# Editing a minibinder against the phosphatase KdsC

The target is 3-deoxy-D-manno-octulosonate 8-phosphate phosphatase KdsC, from the FCB group.

Target sequence: MKKIPASLRKKLKEVELLILDVDGVLTDNNLFIGTDGLEFKRFDVPDGMGIAFAMRAGLKIAFVSGRPSPATTARARELGVKDLFQDPGSKVAVYEKLKKKYKLRDYQIAFMGDEVVDLKVMRRAGLSIAVPNSYKPVEEVADFVTEKRGGYGAVREVVEMILLAKGIKLLDLVR

Starting binder: SYILRIYVADDDGDSLSIFIFSFKGKGISSKNIAKAIKIVLKVMSSDDDDDDDDNYKLKIELLDDDGKKILFTATIPLR

The two are predicted to dock like this:
Amino acid sequence: MKKIPASLRKKLKEVELLILDVDGVLTDNNLFIGTDGLEFKRFDVPDGMGIAFAMRAGLKIAFVSGRPSPATTARARELGVKDLFQDPGSKVAVYEKLKKKYKLRDYQIAFMGDEVVDLKVMRRAGLSIAVPNSYKPVEEVADFVTEKRGGYGAVREVVEMILLAKGIKLLDLVR
Amino acid sequence: SYILRIYVADDDGDSLSIFIFSFKGKGISSKNIAKAIKIVLKVMSSDDDDDDDDNYKLKIELLDDDGKKILFTATIPLR
Repeated sequence: MKKIPASLRKKLKEVELLILDVDGVLTDNNLFIGTDGLEFKRFDVPDGMGIAFAMRAGLKIAFVSGRPSPATTARARELGVKDLFQDPGSKVAVYEKLKKKYKLRDYQIAFMGDEVVDLKVMRRAGLSIAVPNSYKPVEEVADFVTEKRGGYGAVREVVEMILLAKGIKLLDLVR
Repeated sequence: SYILRIYVADDDGDSLSIFIFSFKGKGISSKNIAKAIKIVLKVMSSDDDDDDDDNYKLKIELLDDDGKKILFTATIPLR
């Protein structure tokens, strides 16, 4: 992992809510639409473990997707993620709803996205994160770009950075 | 709809990837399960093209139409 600037480390330490886009972040950009009702998503197992550790550490996790999918619902349920928003009309509206729900300020909220539709939310969040598979304008807005790709450990990487900045050891969360 | 989860695990049983399939408006069939397995194998073989000869297992879980209850499980070695 590359050296983390002190300013970025401070932002990571302050994060209390991590909002994750699904397609391109929890999954890769590959979209498979099968014939006659077959649809699937591939998720990264280490990402799921990272999310579980984050929640045990008290970090709030939310999933936001512009595309409804039973696979996404099943993944959120498996991980115990209660804040799931699919086809919300506006990701900014979801951001503001969660900010109010948890009584947070922008500097306490991280958003991880990969597409142009994420730009408005990323500009609001105290910490904005892109993946290497993002469109270039998204990377230019982000506070940093992960080393790992969406669907291949990018979320685990971010969670570990946040926990490290907070001084929380993963071994203390396993018990 | 029915949810089919397929975990790709190594010899130690550590899961590497999870594929979640949904089948709208249709019951699950052996043909649909076989199709899902073929998709998983194709995706895994193209991933980084290392010699994953015989080191993986597929753990298969079928869930009910709400995705709440596991109806059956199976493990298939890939040798």

All structures and binding changes here are computed predictions, not measurements.

## Mutant 1: p.Ile18Val + p.Gly67Ala

The p.Ile18Val + p.Gly67Ala mutant is predicted to enhance affinity, replacing the starting design as the parent for further edits. On the binder's second strand, the smaller Val18 keeps the backbone hydrogen bond to target Phe43 and still rests against Phe43 and Val45. In a binder loop, Gly67 only grazes target Arg77, whereas Ala67 sits against target Ala74. That small hydrophobic contact may help, though either edit could be responsible.

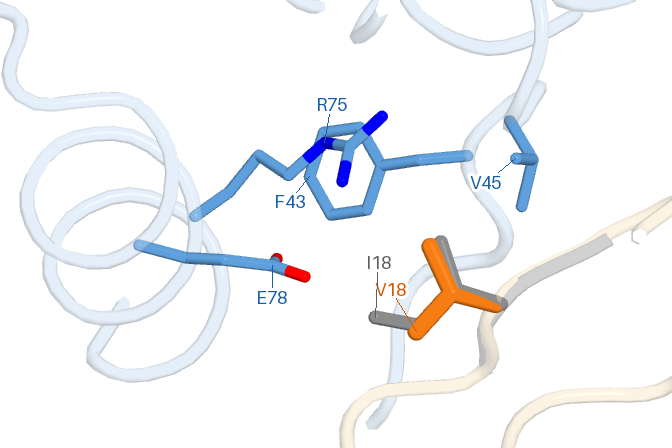
The p.Ile18Val edit, old side chain in gray and new in orange, with target Phe43, Val45, Arg75 and Glu78 in blue. Throughout, dashed lines are the polar contacts of just the one model drawn; the text counts only contacts that most of the models share.

## Mutant 2: p.Phe21Tyr + p.Asp66Glu

With p.Phe21Tyr + p.Asp66Glu, predicted affinity falls, and the parent stays. Binder Phe21, on the second strand, touches target Leu38 and Phe40, but Tyr21 touches only Phe40, perhaps because a hydroxyl suits this greasy patch poorly. Binder Glu66 keeps its loop's backbone hydrogen bond to target Arg77.

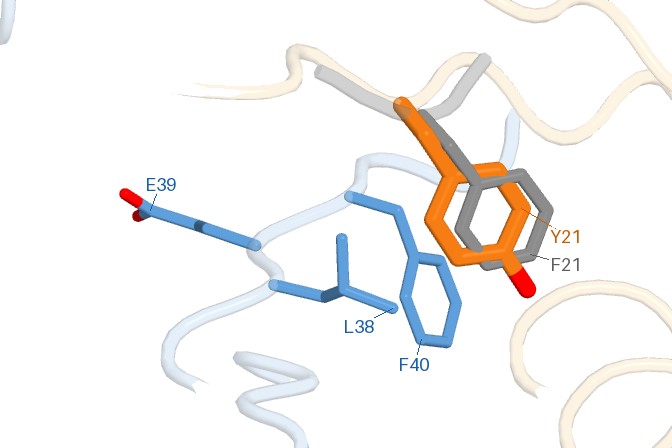
The p.Phe21Tyr edit beside target Leu38, Glu39 and Phe40.

## Mutant 3: p.Leu16Tyr + p.Phe23His

For p.Leu16Tyr + p.Phe23His, modelled association is favored over the parent, and both edits carry forward. They lie at opposite ends of the binder's second strand. Tyr16 preserves the backbone bond to target Val45. Where Phe23 meets only target Leu38, His23 also reaches Asp36 and Gly37, hydrogen bonding to the Asp36 backbone. A polar ring plausibly fits this target loop better.

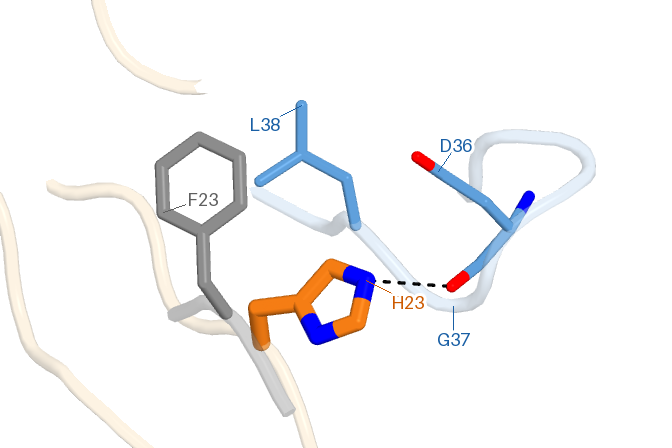
The p.Phe23His edit with target Asp36, Gly37 and Leu38.

## Mutant 4: p.Ala36Leu + p.Pro77Asn

The p.Ala36Leu + p.Pro77Asn mutant is expected to bind more strongly and becomes the parent. On the binder's helix, Ala36 has no lasting target contact, but the longer Leu36 reaches target Leu38, which binder Lys35 no longer touches. Binder His23 also gains a hydrogen bond to target Asp36. Position 77, on the binder's fourth strand, makes no steady contact in either form, so leucine packing is the likelier explanation, though it is not tested alone.

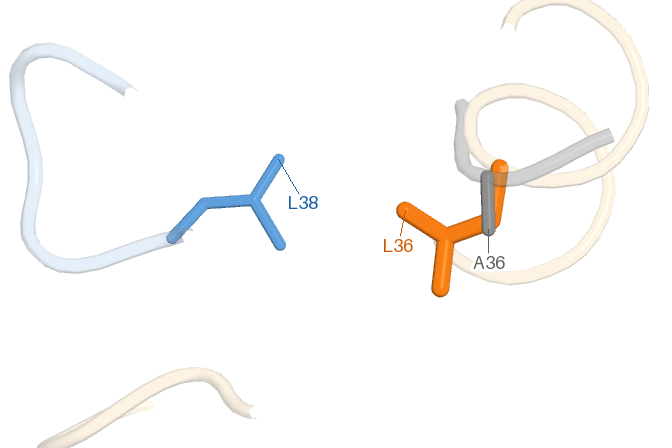
The p.Ala36Leu edit next to target Leu38.

## Mutant 5: p.Ser17His + p.Lys24Tyr

Applied to the parent, p.Ser17His + p.Lys24Tyr strongly disfavors predicted binding and is dropped. On the binder's second strand, Ser17 hydrogen bonds to target Arg42, while His17 merely leans on it. Just beyond that strand, binder Lys24 pairs its backbone with target Gly37; Tyr24 touches target Pro70 instead. Binder His23 also loses a bond to target Asp36. The bulky rings seem to cost more in hydrogen bonding than they return in packing.

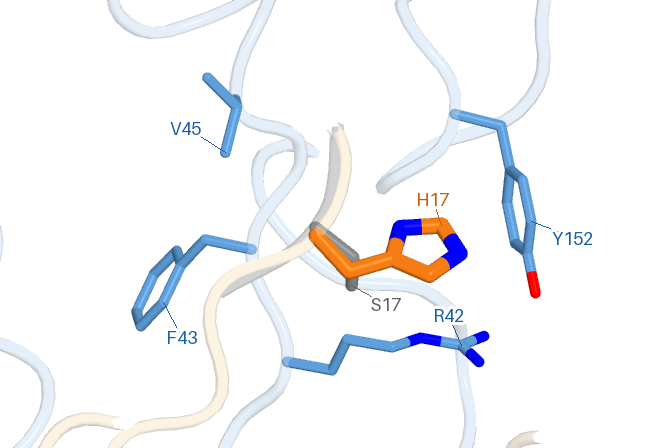
The p.Ser17His edit among target Arg42, Phe43, Val45 and Tyr152.

## Mutant 6: p.Arg5His + p.Ala67Val

The pair p.Arg5His + p.Ala67Val is computed to reduce affinity, so the parent stands. Arg5, on the binder's first strand, forms a salt bridge with target Glu78; the shorter, mostly neutral His5 manages only a hydrogen bond. In the binder loop, Val67 loses alanine's contact with target Ala74. Either loss could matter, and a new salt bridge from binder Asp65 to target Arg77 apparently falls short of compensating.

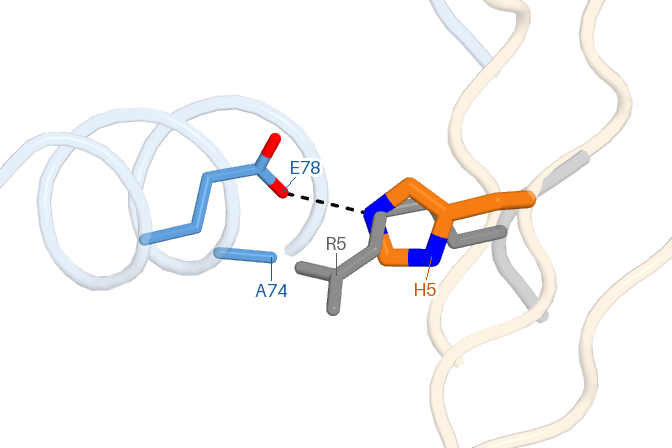
The p.Arg5His edit with target Ala74 and Glu78.

## Mutant 7: p.Tyr7Lys + p.Met44Glu

When you put p.Tyr7Lys + p.Met44Glu into the binder, predicted affinity roughly holds, and the parent is kept. On the first strand, Lys7 trades tyrosine's hydrogen bond to target Glu78 for a salt bridge but gives up target Val45. On the helix, Glu44 replaces methionine's packing against target Arg42 with another salt bridge. Binder Val18 loses its packing and Ser17 its hydrogen bond, so gains and losses may cancel.

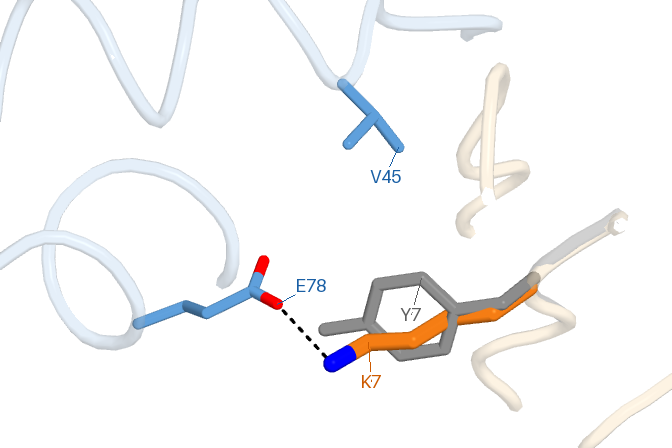
The p.Tyr7Lys edit with target Val45 and Glu78.

## Mutant 8: p.Phe19Pro + p.Asp66Glu

With p.Phe19Pro + p.Asp66Glu, modelled association is heavily disfavored, and neither edit is kept. In the parent, binder Phe19 lies against target Phe40 and Arg42, and binder Asp66 bonds to target Arg77. The mutant cannot be placed reliably, so its contacts are unknown. Proline removes the aromatic ring and a backbone hydrogen bond donor, and probably distorts the binder's second strand.

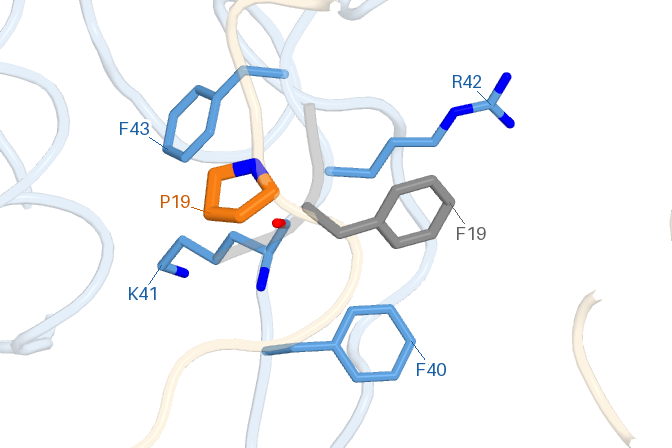
The p.Phe19Pro edit, laid onto the parent's pose, with target Phe40, Lys41, Arg42 and Phe43.

## Mutant 9: p.Phe21Leu + p.Leu36Phe

The p.Phe21Leu + p.Leu36Phe mutant is predicted to bind far more weakly and is set aside. Binder position 21 still touches target Phe40, and position 36 still touches target Leu38. Binder His23, however, loses packing and a hydrogen bond with target Asp36. Moving the ring from strand to helix may disturb the local fit, but the contacts do not fully explain so large a drop.

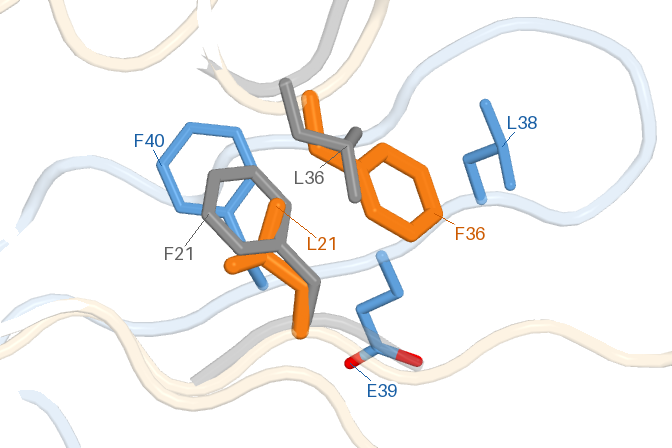
The p.Phe21Leu + p.Leu36Phe edits around target Leu38, Glu39 and Phe40.

## Mutant 10: p.Ile39Glu + p.Asp66Glu

Adding p.Ile39Glu + p.Asp66Glu disfavors computed binding, leaving the parent in place. Ile39, on the binder's helix, nestles against target Phe40, whereas Glu39 hardly reaches it. A carboxylate is probably a poor substitute beside that ring. Binder Glu66 retains the backbone bond to target Arg77, and binder Lys26 gains a salt bridge to target Asp36 without rescuing the mutant.

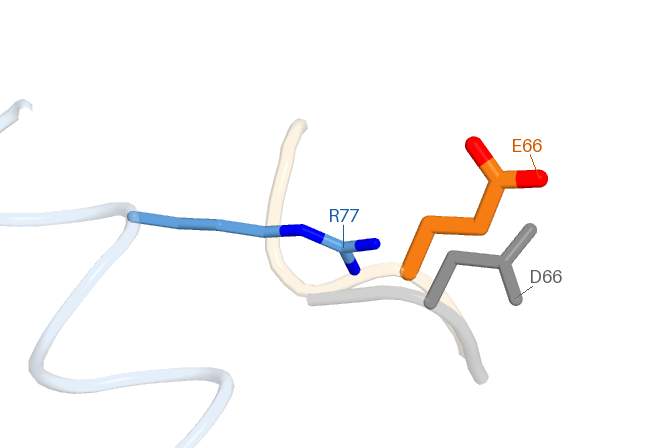
The p.Asp66Glu edit beside target Arg77.

## Mutant 11: p.Tyr2Asp + p.Asp66Glu

The p.Tyr2Asp + p.Asp66Glu combination is predicted to reduce affinity and is not adopted. Tyr2, on the binder's first strand, just brushes target Leu38, and Asp2 has no stable contact. Binder Glu66 again keeps its bond to target Arg77. These contacts offer no clear reason for the decline.

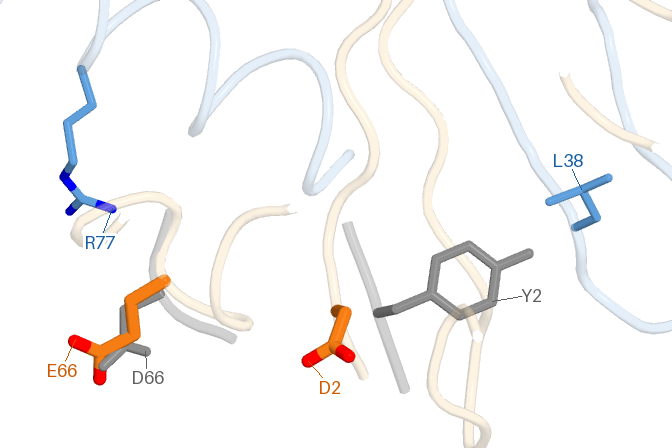
The p.Tyr2Asp + p.Asp66Glu edits with target Leu38 and Arg77.

## Mutant 12: p.Tyr7His + p.Val18Arg

With p.Tyr7His + p.Val18Arg, expected affinity falls sharply, and the parent remains. Binder His7 loses tyrosine's contacts with target Val45 and Glu78. Binder Arg18 keeps its backbone bond and gains a salt bridge to Glu78, but it abandons valine's packing against target Phe43 and approaches the positive target Arg75. Lost packing and charge repulsion may both contribute.

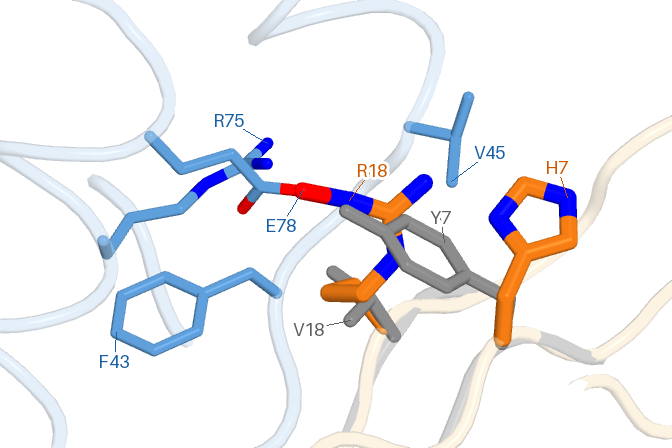
The p.Tyr7His + p.Val18Arg edits among target Phe43, Val45, Arg75 and Glu78.

## Mutant 13: p.Arg5His + p.Ser15Ala

For p.Arg5His + p.Ser15Ala, predicted association is disfavored relative to the parent, which stays. In a binder loop, Ala15 touches target Val45 just as serine does. Binder His5 only skims target Ala74 and Glu78, and binder His23 loses some contact with target Asp36. Both His5 mutants forfeit the Glu78 salt bridge, suggesting that arginine's reach and charge matter.

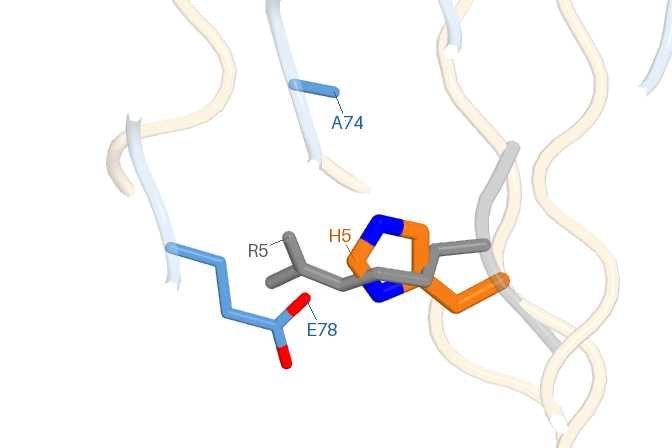
The p.Arg5His edit near target Ala74 and Glu78.

## Mutant 14: p.Met44Glu + p.Lys68Ala

The p.Met44Glu + p.Lys68Ala mutant is computed to bind more strongly and becomes the parent. Binder Glu44 again forms a salt bridge with target Arg42, while binder Asp47 and Ser17 lose their polar bonds to it. In the binder loop, Ala68 removes a positive charge beside target Arg77, and elsewhere binder Lys26 gains a salt bridge to target Asp36. Relieved repulsion plausibly helps, but neither edit is tested alone.

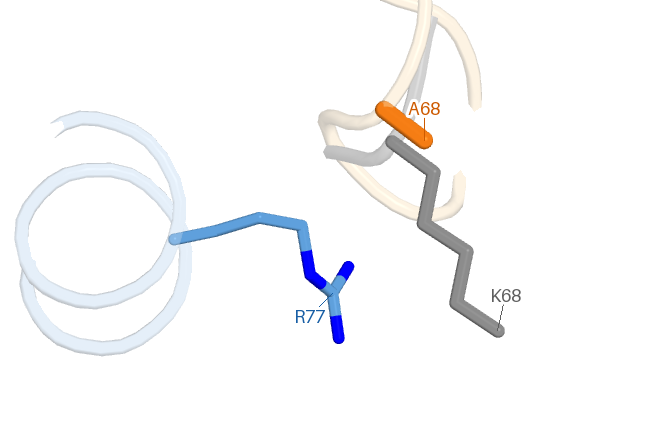
The p.Lys68Ala edit beside target Arg77.

## Mutant 15: p.Phe19Trp + p.Phe21Gln

Applied to the parent, p.Phe19Trp + p.Phe21Gln greatly disfavors modelled binding and is discarded. Binder Trp19 keeps target Phe40 and Arg42 and adds Phe32, while binder Gln21 still touches target Leu38 and Phe40. Yet binder Ser22 and His23 lose their hydrogen bonds to the backbones of target Glu39 and Asp36. A larger ring, a polar group on a greasy patch, or both may loosen the strand pairing.

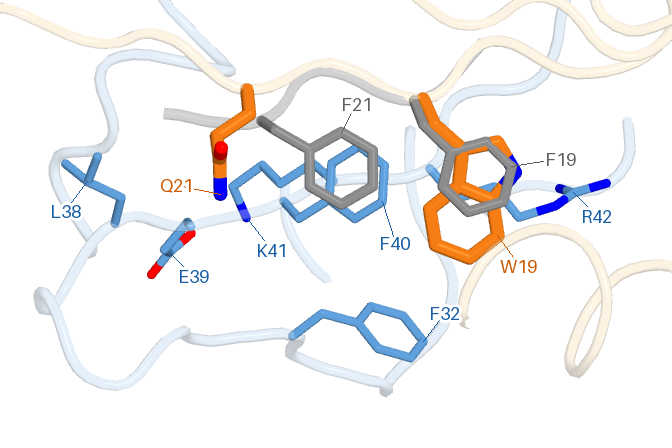
The p.Phe19Trp + p.Phe21Gln edits with target Phe32 and Leu38 through Arg42.

## What this target wants from a binder

The best design is mutant 14, predicted to bind far better than the start. It carries p.Leu16Tyr + p.Ile18Val + p.Phe23His + p.Ala36Leu + p.Met44Glu + p.Gly67Ala + p.Lys68Ala + p.Pro77Asn.

Final binder: SYILRIYVADDDGDSYSVFIFSHKGKGISSKNIAKLIKIVLKVESSDDDDDDDDNYKLKIELLDDDAAKILFTATINLR

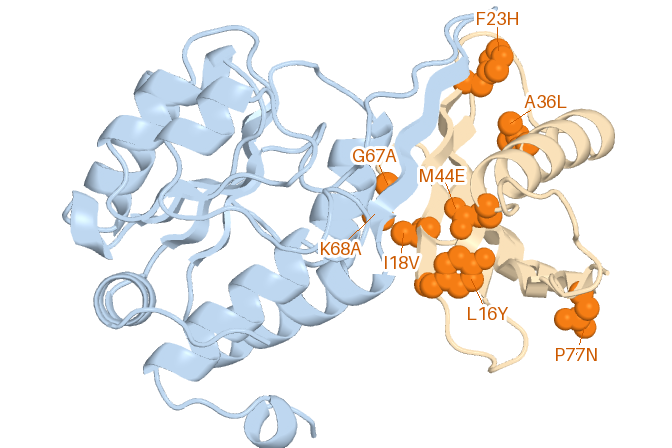
The final complex, target in pale blue and binder in pale orange, with side chains that differ from the start as orange spheres.

The predictions favor a binder strand paired with the target's own, joining the backbones of binder residues 16, 18, 20, 22 and 24 to target Val45, Phe43, Lys41, Glu39 and Gly37. On one face, compact hydrophobic binder residues Val18 and Ile20 cover target Phe43. On the other, the binder's aromatic Phe19 and Phe21, with aliphatic Leu36 and Ile39, cover target Leu38 and Phe40.

Around this core, they favor polar partners: binder Arg5 and Tyr7 for target Glu78, binder Glu44 for target Arg42, and binder His23 and Lys26 for target Asp36. Small alanines at binder positions 67 and 68 appear to suit the target helix near Ala74 and Arg77.

Because the edits come in pairs, individual warnings are inferences. In the binder, the predictions argue against proline in the pairing strand, charge at 18 or 39, bulky rings at 17 and 24, and replacing Phe21 or Arg5. Every mutant with Glu66 also fares worse. Added contacts seem to count for little when the strand's hydrogen bonds give way.